# Substitutions in a minibinder against a Bacteroidota polymerase nucleotidyl transferase domain-containing protein

The target was a polymerase nucleotidyl transferase domain-containing protein from Bacteroidota.

Target sequence (possibly a single domain of the protein): MSRQEVEHIILNFLKSYNMKRIGIFGSYARNENNQDSDIDILVKFKNTPSLLQLIKIENELSEKLGFKVDLITEGSLKNKRIKEQIKNDLKIIYYA

Starting minibinder sequence: GEEFEPPLEGSPESREEYRENMRILRILYKNPGQRELFRKLLRKVALAFGFESPDALLAIVEQ

Folding the sequences together gives this model.
Amino acid sequence: MSRQEVEHIILNFLKSYNMKRIGIFGSYARNENNQDSDIDILVKFKNTPSLLQLIKIENELSEKLGFKVDLITEGSLKNKRIKEQIKNDLKIIYYA
Amino acid sequence: GEEFEPPLEGSPESREEYRENMRILRILYKNPGQRELFRKLLRKVALAFGFESPDALLAIVEQ
């Protein structure tokens, strides 16, 4: 599956959840991923779900892609150092 | 015992969110049928609150 196909599936799936922003980061964004890597996705919802609800969405997306997905909301990141690390890799694929 | 403070800039909302997630993690930890959900939530809380690893947070949950 091409990266364009992966990104297309992500966009189409997540747009149904009233998204403001979607980005990909980590090893996938750096082209350093392998078959065991998660696809790291940073999202901003219009109405932020709980972490439990986020895991449900994540599981459904992972099943649709056939890859492990790690779905993280912008508002859940409380640590400045972690935020900076993510921003260094971030590739925005959707703006509302 | 002291409860581990998350490595945050001390927002009251962030501390309350942390406590709620810790409460949920402890409930899930006691339920063997929820192992996958437990592991996923553990990872997300660890990342969100700046823990070195999910195992570092697990050690706190097991207290």

Nothing was measured at the bench: all structures and effects on binding described here are a model's predictions.

## 1. L37M+K40R

The binder substitutions L37M+K40R, both in helix 2, were predicted to diminish binding relative to the starting design, which served as the reference until a variant improved on it. L37 had rested against target L52 and I55, while K40 lay on I55 and hydrogen-bonded to target N59. The variant could not be placed reliably on the target, so it was unclear which of these chemically conservative changes mattered.

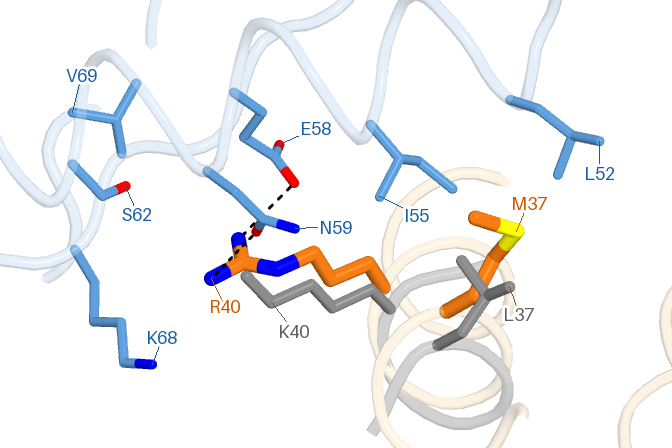
L37M+K40R with target L52, I55, E58, N59, S62, K68 and V69; in close-ups, old side chains are gray, new ones orange and target residues blue. Dashes in these pictures mark polar contacts in a single prediction; some don't hold up in repeat predictions, and the text doesn't count them.

## 2. L37Q+L47F

The helix 2 pair L37Q+L47F was expected to hurt binding. Each leucine had met a hydrophobic patch: target L52 and I55 for L37, and target I72 and I82 for L47. No dependable binding mode emerged. A polar amide may have suited the first patch poorly, or a rigid ring the second, but the effects could not be separated.

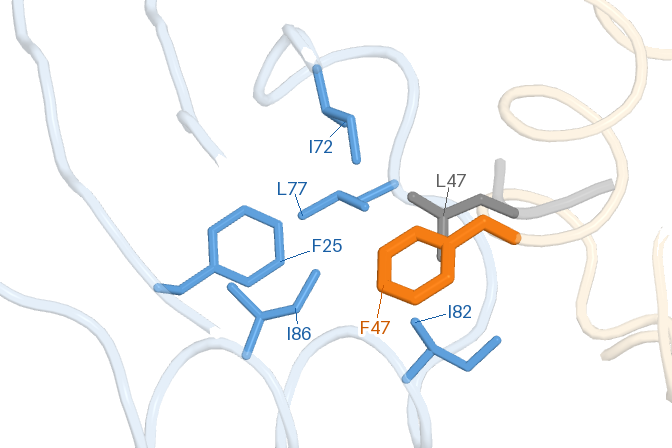
L47F among target F25, I72, L77, I82 and I86.

## 3. K44H

K44H, in helix 2, was predicted to be deleterious. The lysine had used its whole length, laying its hydrocarbon stem against target L54 and I55 while its amine formed salt bridges with target E58 and D70 and a hydrogen bond to the target L71 backbone. Histidine is shorter and mostly uncharged, and probably could not replace that network. The model found no convincing complex.

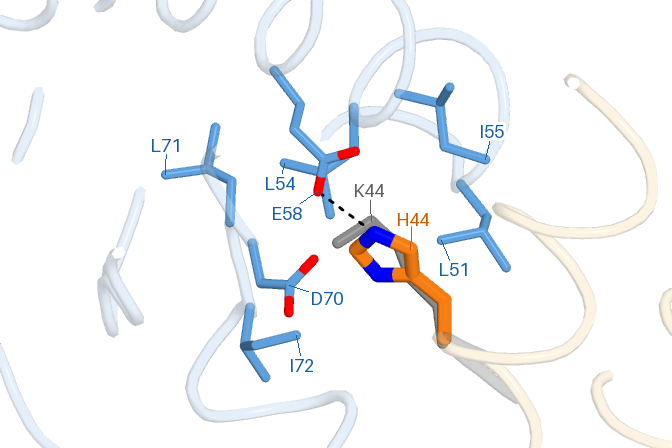
K44H with target L51, L54, I55, E58, D70, L71 and I72.

## 4. K44Y+L47K

Combining K44Y+L47K in helix 2 gave a poorer predicted binder, with no trustworthy placement. The variant removed the positive charge facing target E58 and D70 and introduced one where leucine had met the nonpolar target residues I72 and I82. Either mismatch could have been enough.

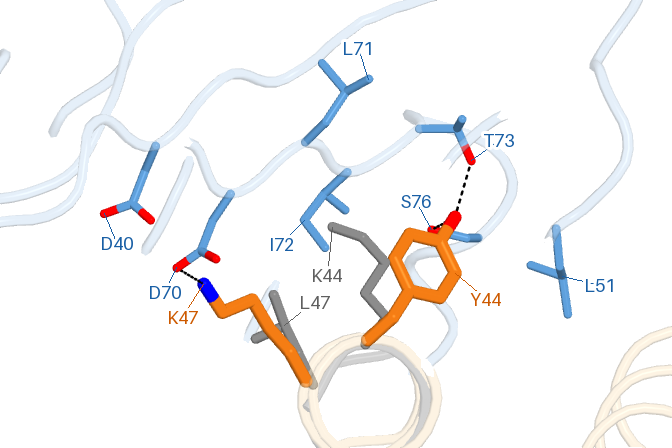
K44Y+L47K near target D40, L51, D70, L71, I72, T73 and S76.

## 5. L47Y+F49Q

L47Y+F49Q, toward the end of helix 2, was predicted to be neutral, and the reference was kept. Y47 preserved leucine's contacts with target I72 and I82, reached target L77, and made a main-chain hydrogen bond with the backbone of target K78. Q49 only grazed K78, against which F49 had packed.

The binder also shifted, bringing its F4 onto target L42, E74 and K87 and drawing its I24 off target L52. Gains and losses may have cancelled, and position 47 could evidently hold a ring in this setting.

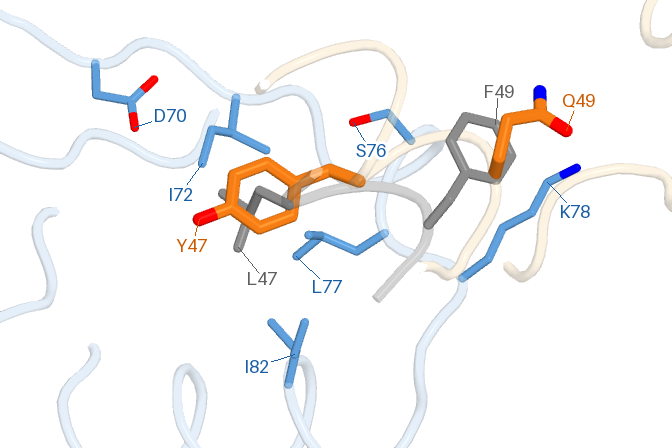
L47Y+F49Q with target D70, I72, S76, L77, K78 and I82.

## 6. V45D

The model predicted that V45D, in helix 2, would diminish binding. Valine had only brushed target L51, yet the aspartate variant had no reliable docking position. A carboxylate is costly to strip of water, which may explain why it fared badly so close to a leucine.

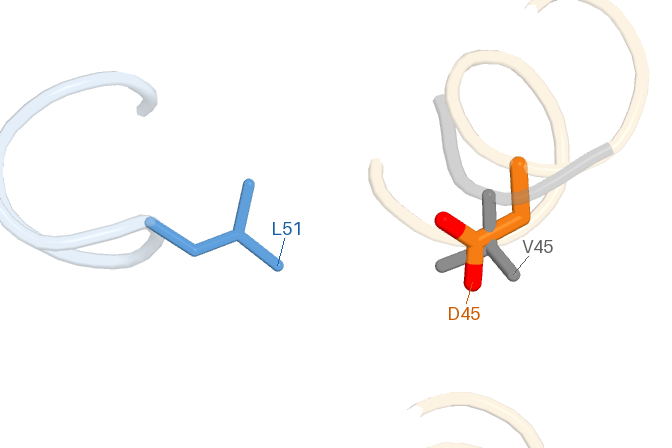
V45D beside target L51.

## 7. L8E+K40I

L8E+K40I was predicted to be deleterious. Binder L8, in the loop before helix 1, had no lasting target contact, whereas K40 lay on target I55 and hydrogen-bonded to N59. An isoleucine side chain cannot make that bond, so K40I was a plausible cause, but with paired changes and an uncertain complex it could not be singled out.

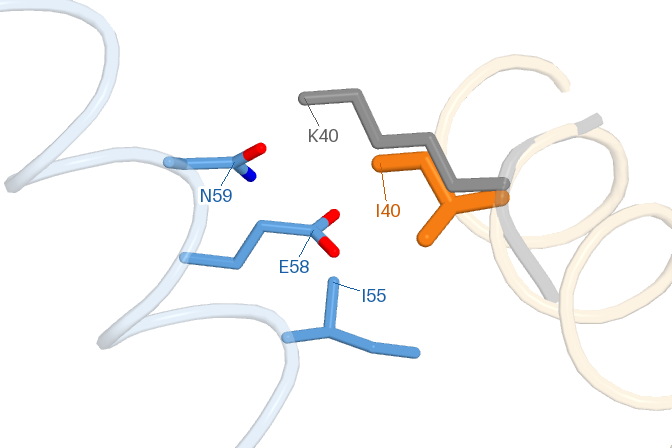
K40I with target I55, E58 and N59.

## 8. A48Q

A48Q, in helix 2, was predicted to boost binding and became the reference. Alanine had touched target S76, with its backbone hydrogen-bonded to that of target K78. Glutamine kept the S76 contact but lost the backbone bond. A longer polar side chain might suit this target loop, though the contacts did not explain the gain.

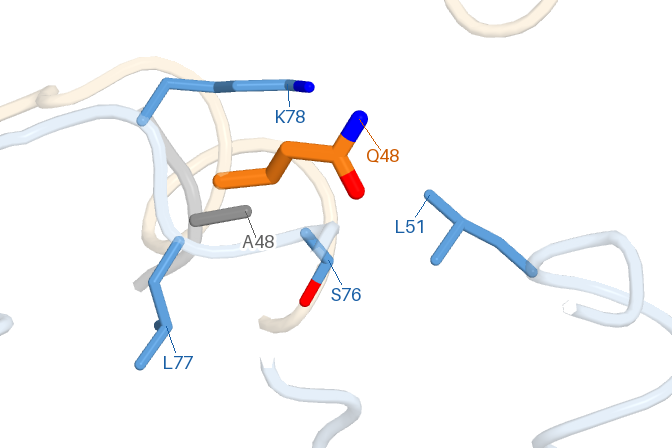
A48Q near target L51, S76, L77 and K78.

## 9. L41V

Added to the A48Q reference, the helix 2 substitution L41V was expected to hurt. Leucine had spanned target L51 and I55, while the shorter valine reached only I55. The binder moved, and its L47 came away from target L77.

New polar contacts appeared: a salt bridge from binder E17 to target K78, and hydrogen bonds from binder E9 to the target K80 backbone and between the backbones of binder Q48 and target N79. They apparently did not repay the lost hydrophobic packing.

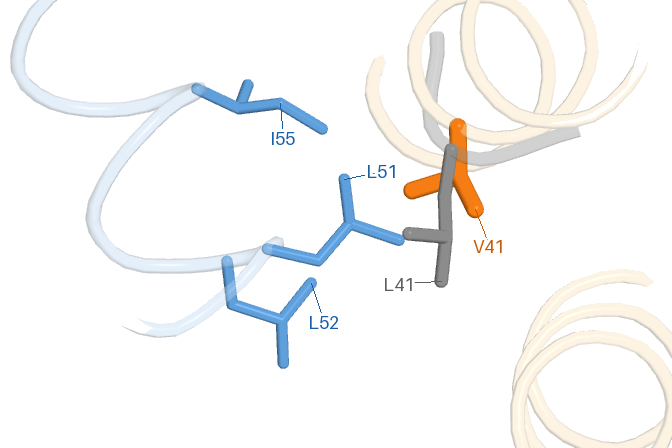
L41V with target L51, L52 and I55.

## 10. K40N

With K40N in helix 2, the design was a poorer predicted binder. Asparagine still touched target I55, but its hydrogen bond went to target E58 instead of N59, and the binder settled in a different position. Lysine's reach and charge may have mattered more than simply having a hydrogen bond here.

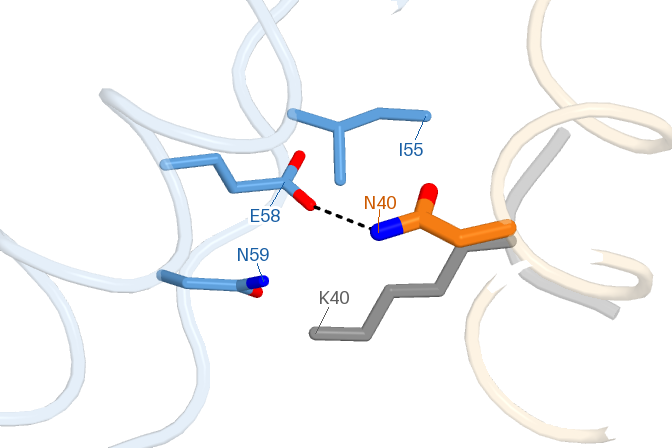
K40N beside target I55, E58 and N59.

## 11. L41Y

L41Y was predicted to diminish binding. The tyrosine retained leucine's contacts from helix 2 to target L51 and I55 and added target L52, but the binder was displaced and its L47 lost target L77. Smaller and larger replacements had now cost the same contact, suggesting that leucine's size helped seat the helix.

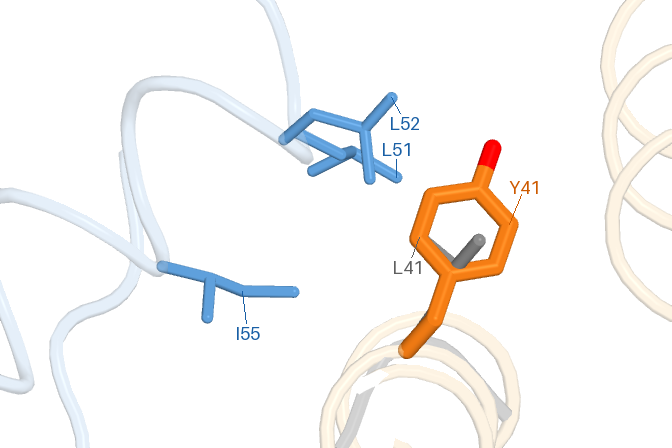
L41Y with target L51, L52 and I55.

## 12. E13Y+N21Y

E13Y+N21Y was predicted to be beneficial and was carried forward alongside A48Q. Previously, loop residue E13 had no persistent target contact, and N21 in helix 1 only skimmed target L51. Both tyrosines packed against L51, with Y13 hydrogen-bonding to the backbone of target P49 and Y21 to that of L51. Binder L41 gave up its own contact with L51.

Tyrosine seemed well matched to this site, offering a ring to cover the leucine and a hydroxyl for exposed backbone. Neither substitution was introduced alone, so the credit belonged to the pair.

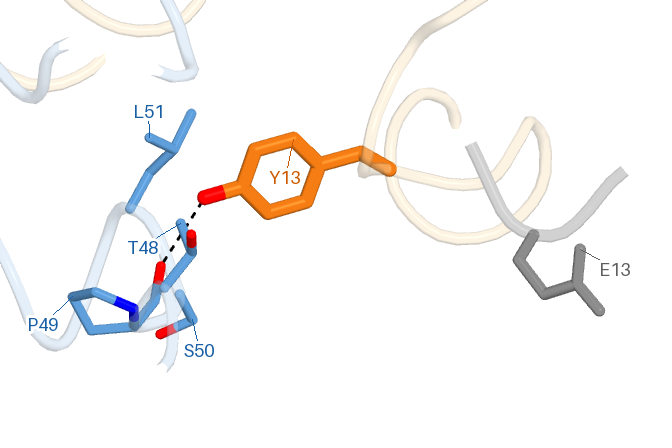
E13Y with target T48, P49, S50 and L51, the old binder superimposed on the new pose.

## 13. Y21R

Y21R, in helix 1, was predicted to be strongly deleterious. It removed the ring that covered target L51 and the hydroxyl available to that residue's backbone, and the model could no longer place the binder with confidence. Arginine can donate hydrogen bonds, but its flexible, charged side chain was probably a poor partner for leucine.

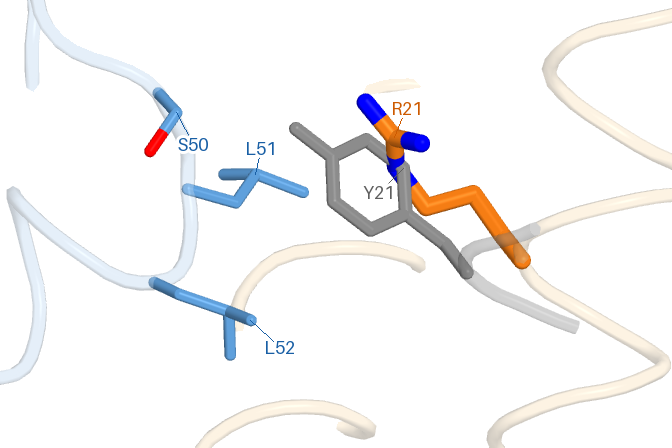
Y21R near target S50, L51 and L52.

## 14. P12E+Q48M

P12E+Q48M made a far poorer predicted binder. Loop residue P12 had lacked a stable contact, whereas E12 hydrogen-bonded to target T48 and lay against T48 and G75. In helix 2, Q48 of this reference had touched target S76 and hydrogen-bonded to its side chain and backbone; M48 contacted target L51 and S76 without those bonds.

Losing proline's rigidity, partly burying a charge or leaving polar groups unpaired might each have contributed. The added contacts were no guide to the outcome.

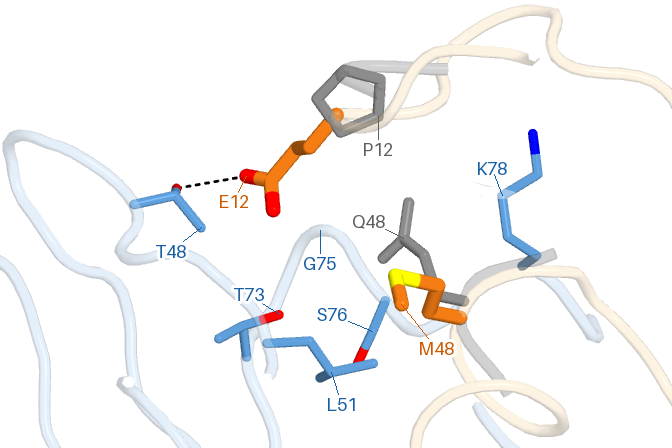
P12E+Q48M with target T48, L51, T73, G75, S76 and K78.

## 15. R43K

R43K, in helix 2, was expected to help binding and entered the reference. Arginine and lysine each formed a salt bridge with target D70, so the contacts gave no clear reason for the improvement. The more compact amine may simply have fitted better.

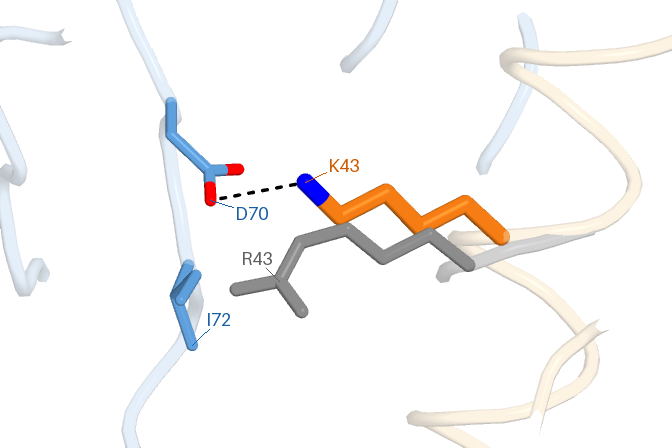
R43K beside target D70 and I72.

## 16. K43H

At the same position, K43H was predicted to be neutral, so lysine stayed. The salt bridge to target D70 became a hydrogen bond, and binder Q48 gained a hydrogen bond to the target S76 backbone. A full positive charge thus seemed dispensable at position 43, in contrast to neighbouring position 44, where histidine had been predicted to hurt.

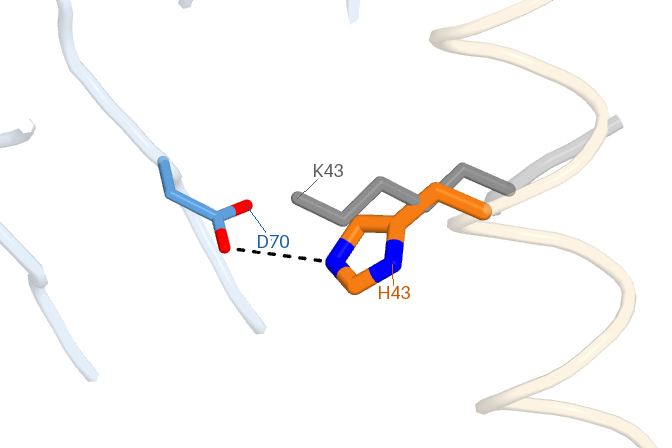
K43H facing target D70.

## 17. Q48A

Q48A, which restored the starting residue in helix 2, was predicted to boost binding and was adopted. Glutamine had contacted target L51 and S76, while alanine touched only L51. Elsewhere, the backbone of binder P7 hydrogen-bonded to target K78, binder P12 met target G75, and binder V45 closed onto L51.

The small side chain may have let the binder's loop approach the target. The opposite change had been favored in variant 8, before Y13, Y21 and K43 were present, so the preference here apparently depended on the surrounding interface.

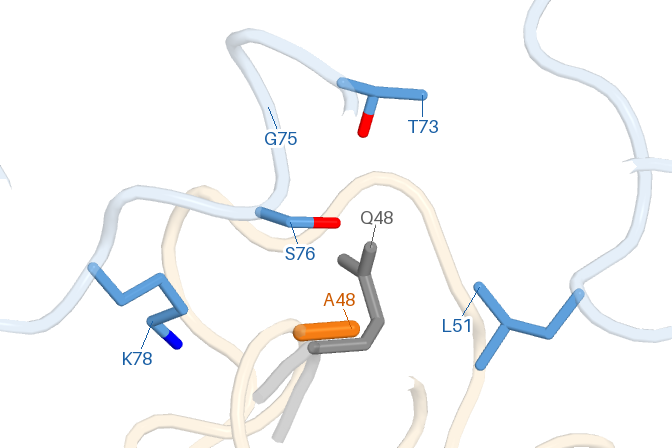
Q48A with target L51, T73, G75, S76 and K78.

## 18. L8I+A56I

L8I+A56I yielded a better predicted binder, which became the reference. In the loop, I8 only grazed target K78, as leucine had, and position 56 in helix 3 made no consistent target contact before or after. Binder L47 gained contact with target L77, while binder A48 lost target L51. The effect may have been indirect, through loop shape or helix packing, and could not be assigned to either substitution.

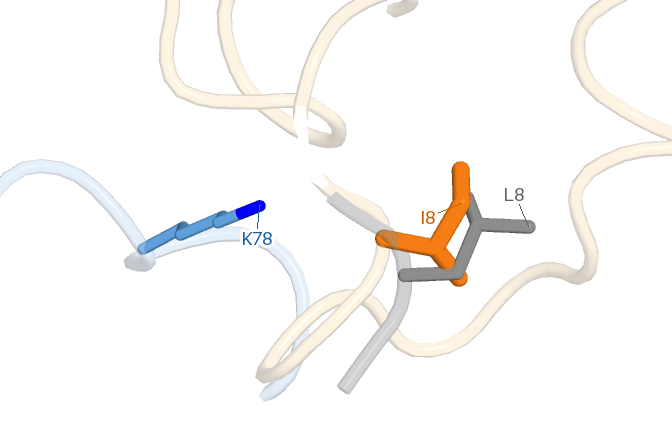
L8I near target K78.

## 19. Y13Q+F49Y

Y13Q+F49Y was predicted to be deleterious and was not kept. Loop residue Y13 had packed against target T48 and L51 and hydrogen-bonded to the target P49 backbone; glutamine maintained none of this. In helix 2, Y49 lost the marginal contact that F49 had with target K78.

The backbone bonds from binder P7 and E9 to K78 also disappeared, as did the contact of binder P12 with target G75. This suggested that Y13 anchored the loop, although a contribution from F49Y could not be excluded.

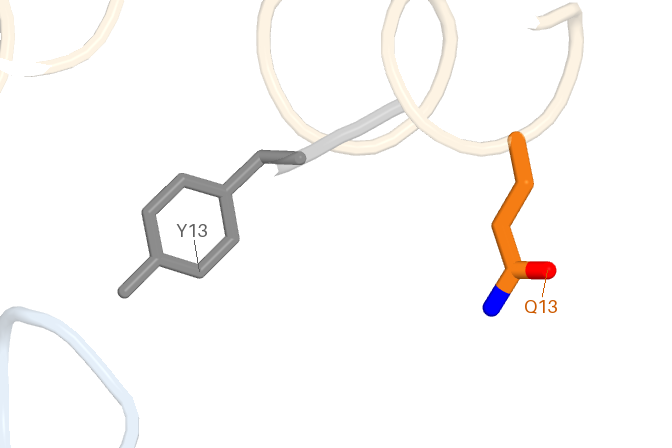
Y13Q, with the old binder superimposed on the new pose and no target residue near enough to draw.

## Final design

The best design was variant 18, a far better predicted binder than the start, with a confidently modelled interface. It carried L8I+E13Y+N21Y+R43K+A56I, position 48 having returned to alanine.

Final sequence: GEEFEPPIEGSPYSREEYREYMRILRILYKNPGQRELFRKLLKKVALAFGFESPDILLAIVEQ

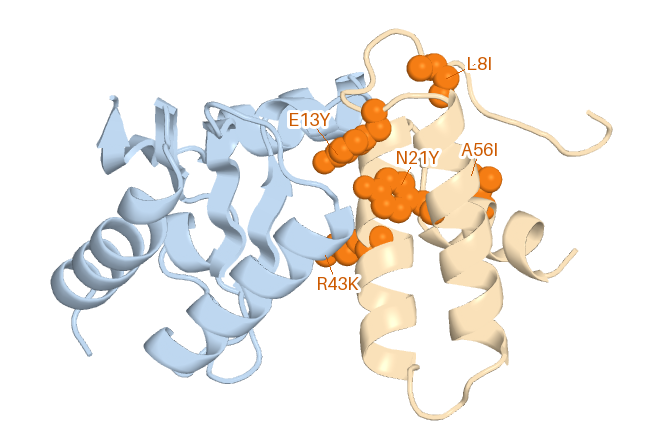
The whole final complex, with the target pale blue, the binder pale orange and side chains that differ from the start as orange spheres.

## What this target wants from a binder

The predictions favor a helix 2 that combines hydrophobic packing with long polar side chains. Binder L37 and L41 cover the target patch around L52 and I55, and leucine at 41 is preferred to valine or tyrosine. Binder V45 meets target L51, and binder L47 sits among target I72, S76, L77 and I82. Lysine suits position 40, reaching target N59, and position 44, engaging target E58, D70 and the L71 backbone. Position 43 pairs with target D70, with lysine favored over arginine and histidine about as good as lysine.

Outside that helix, the predictions favor tyrosines at binder positions 13 and 21, which cover target L51 and bond to nearby backbone. The binder's early loop adds backbone bonds from P7 and E9 to target K78 and lays P12 against target G75 and S76. Binder E52 engages target N79 and R81, though it was never varied. In this setting, alanine is preferred to glutamine at position 48.

The predictions argue against histidine at 44, asparagine at 40, and charged residues beside target L51, as with V45D and Y21R. P12E+Q48M and Y13Q+F49Y are disfavored as pairs. Extra contacts alone are a poor guide, since several variants gained them and were still expected to bind less well.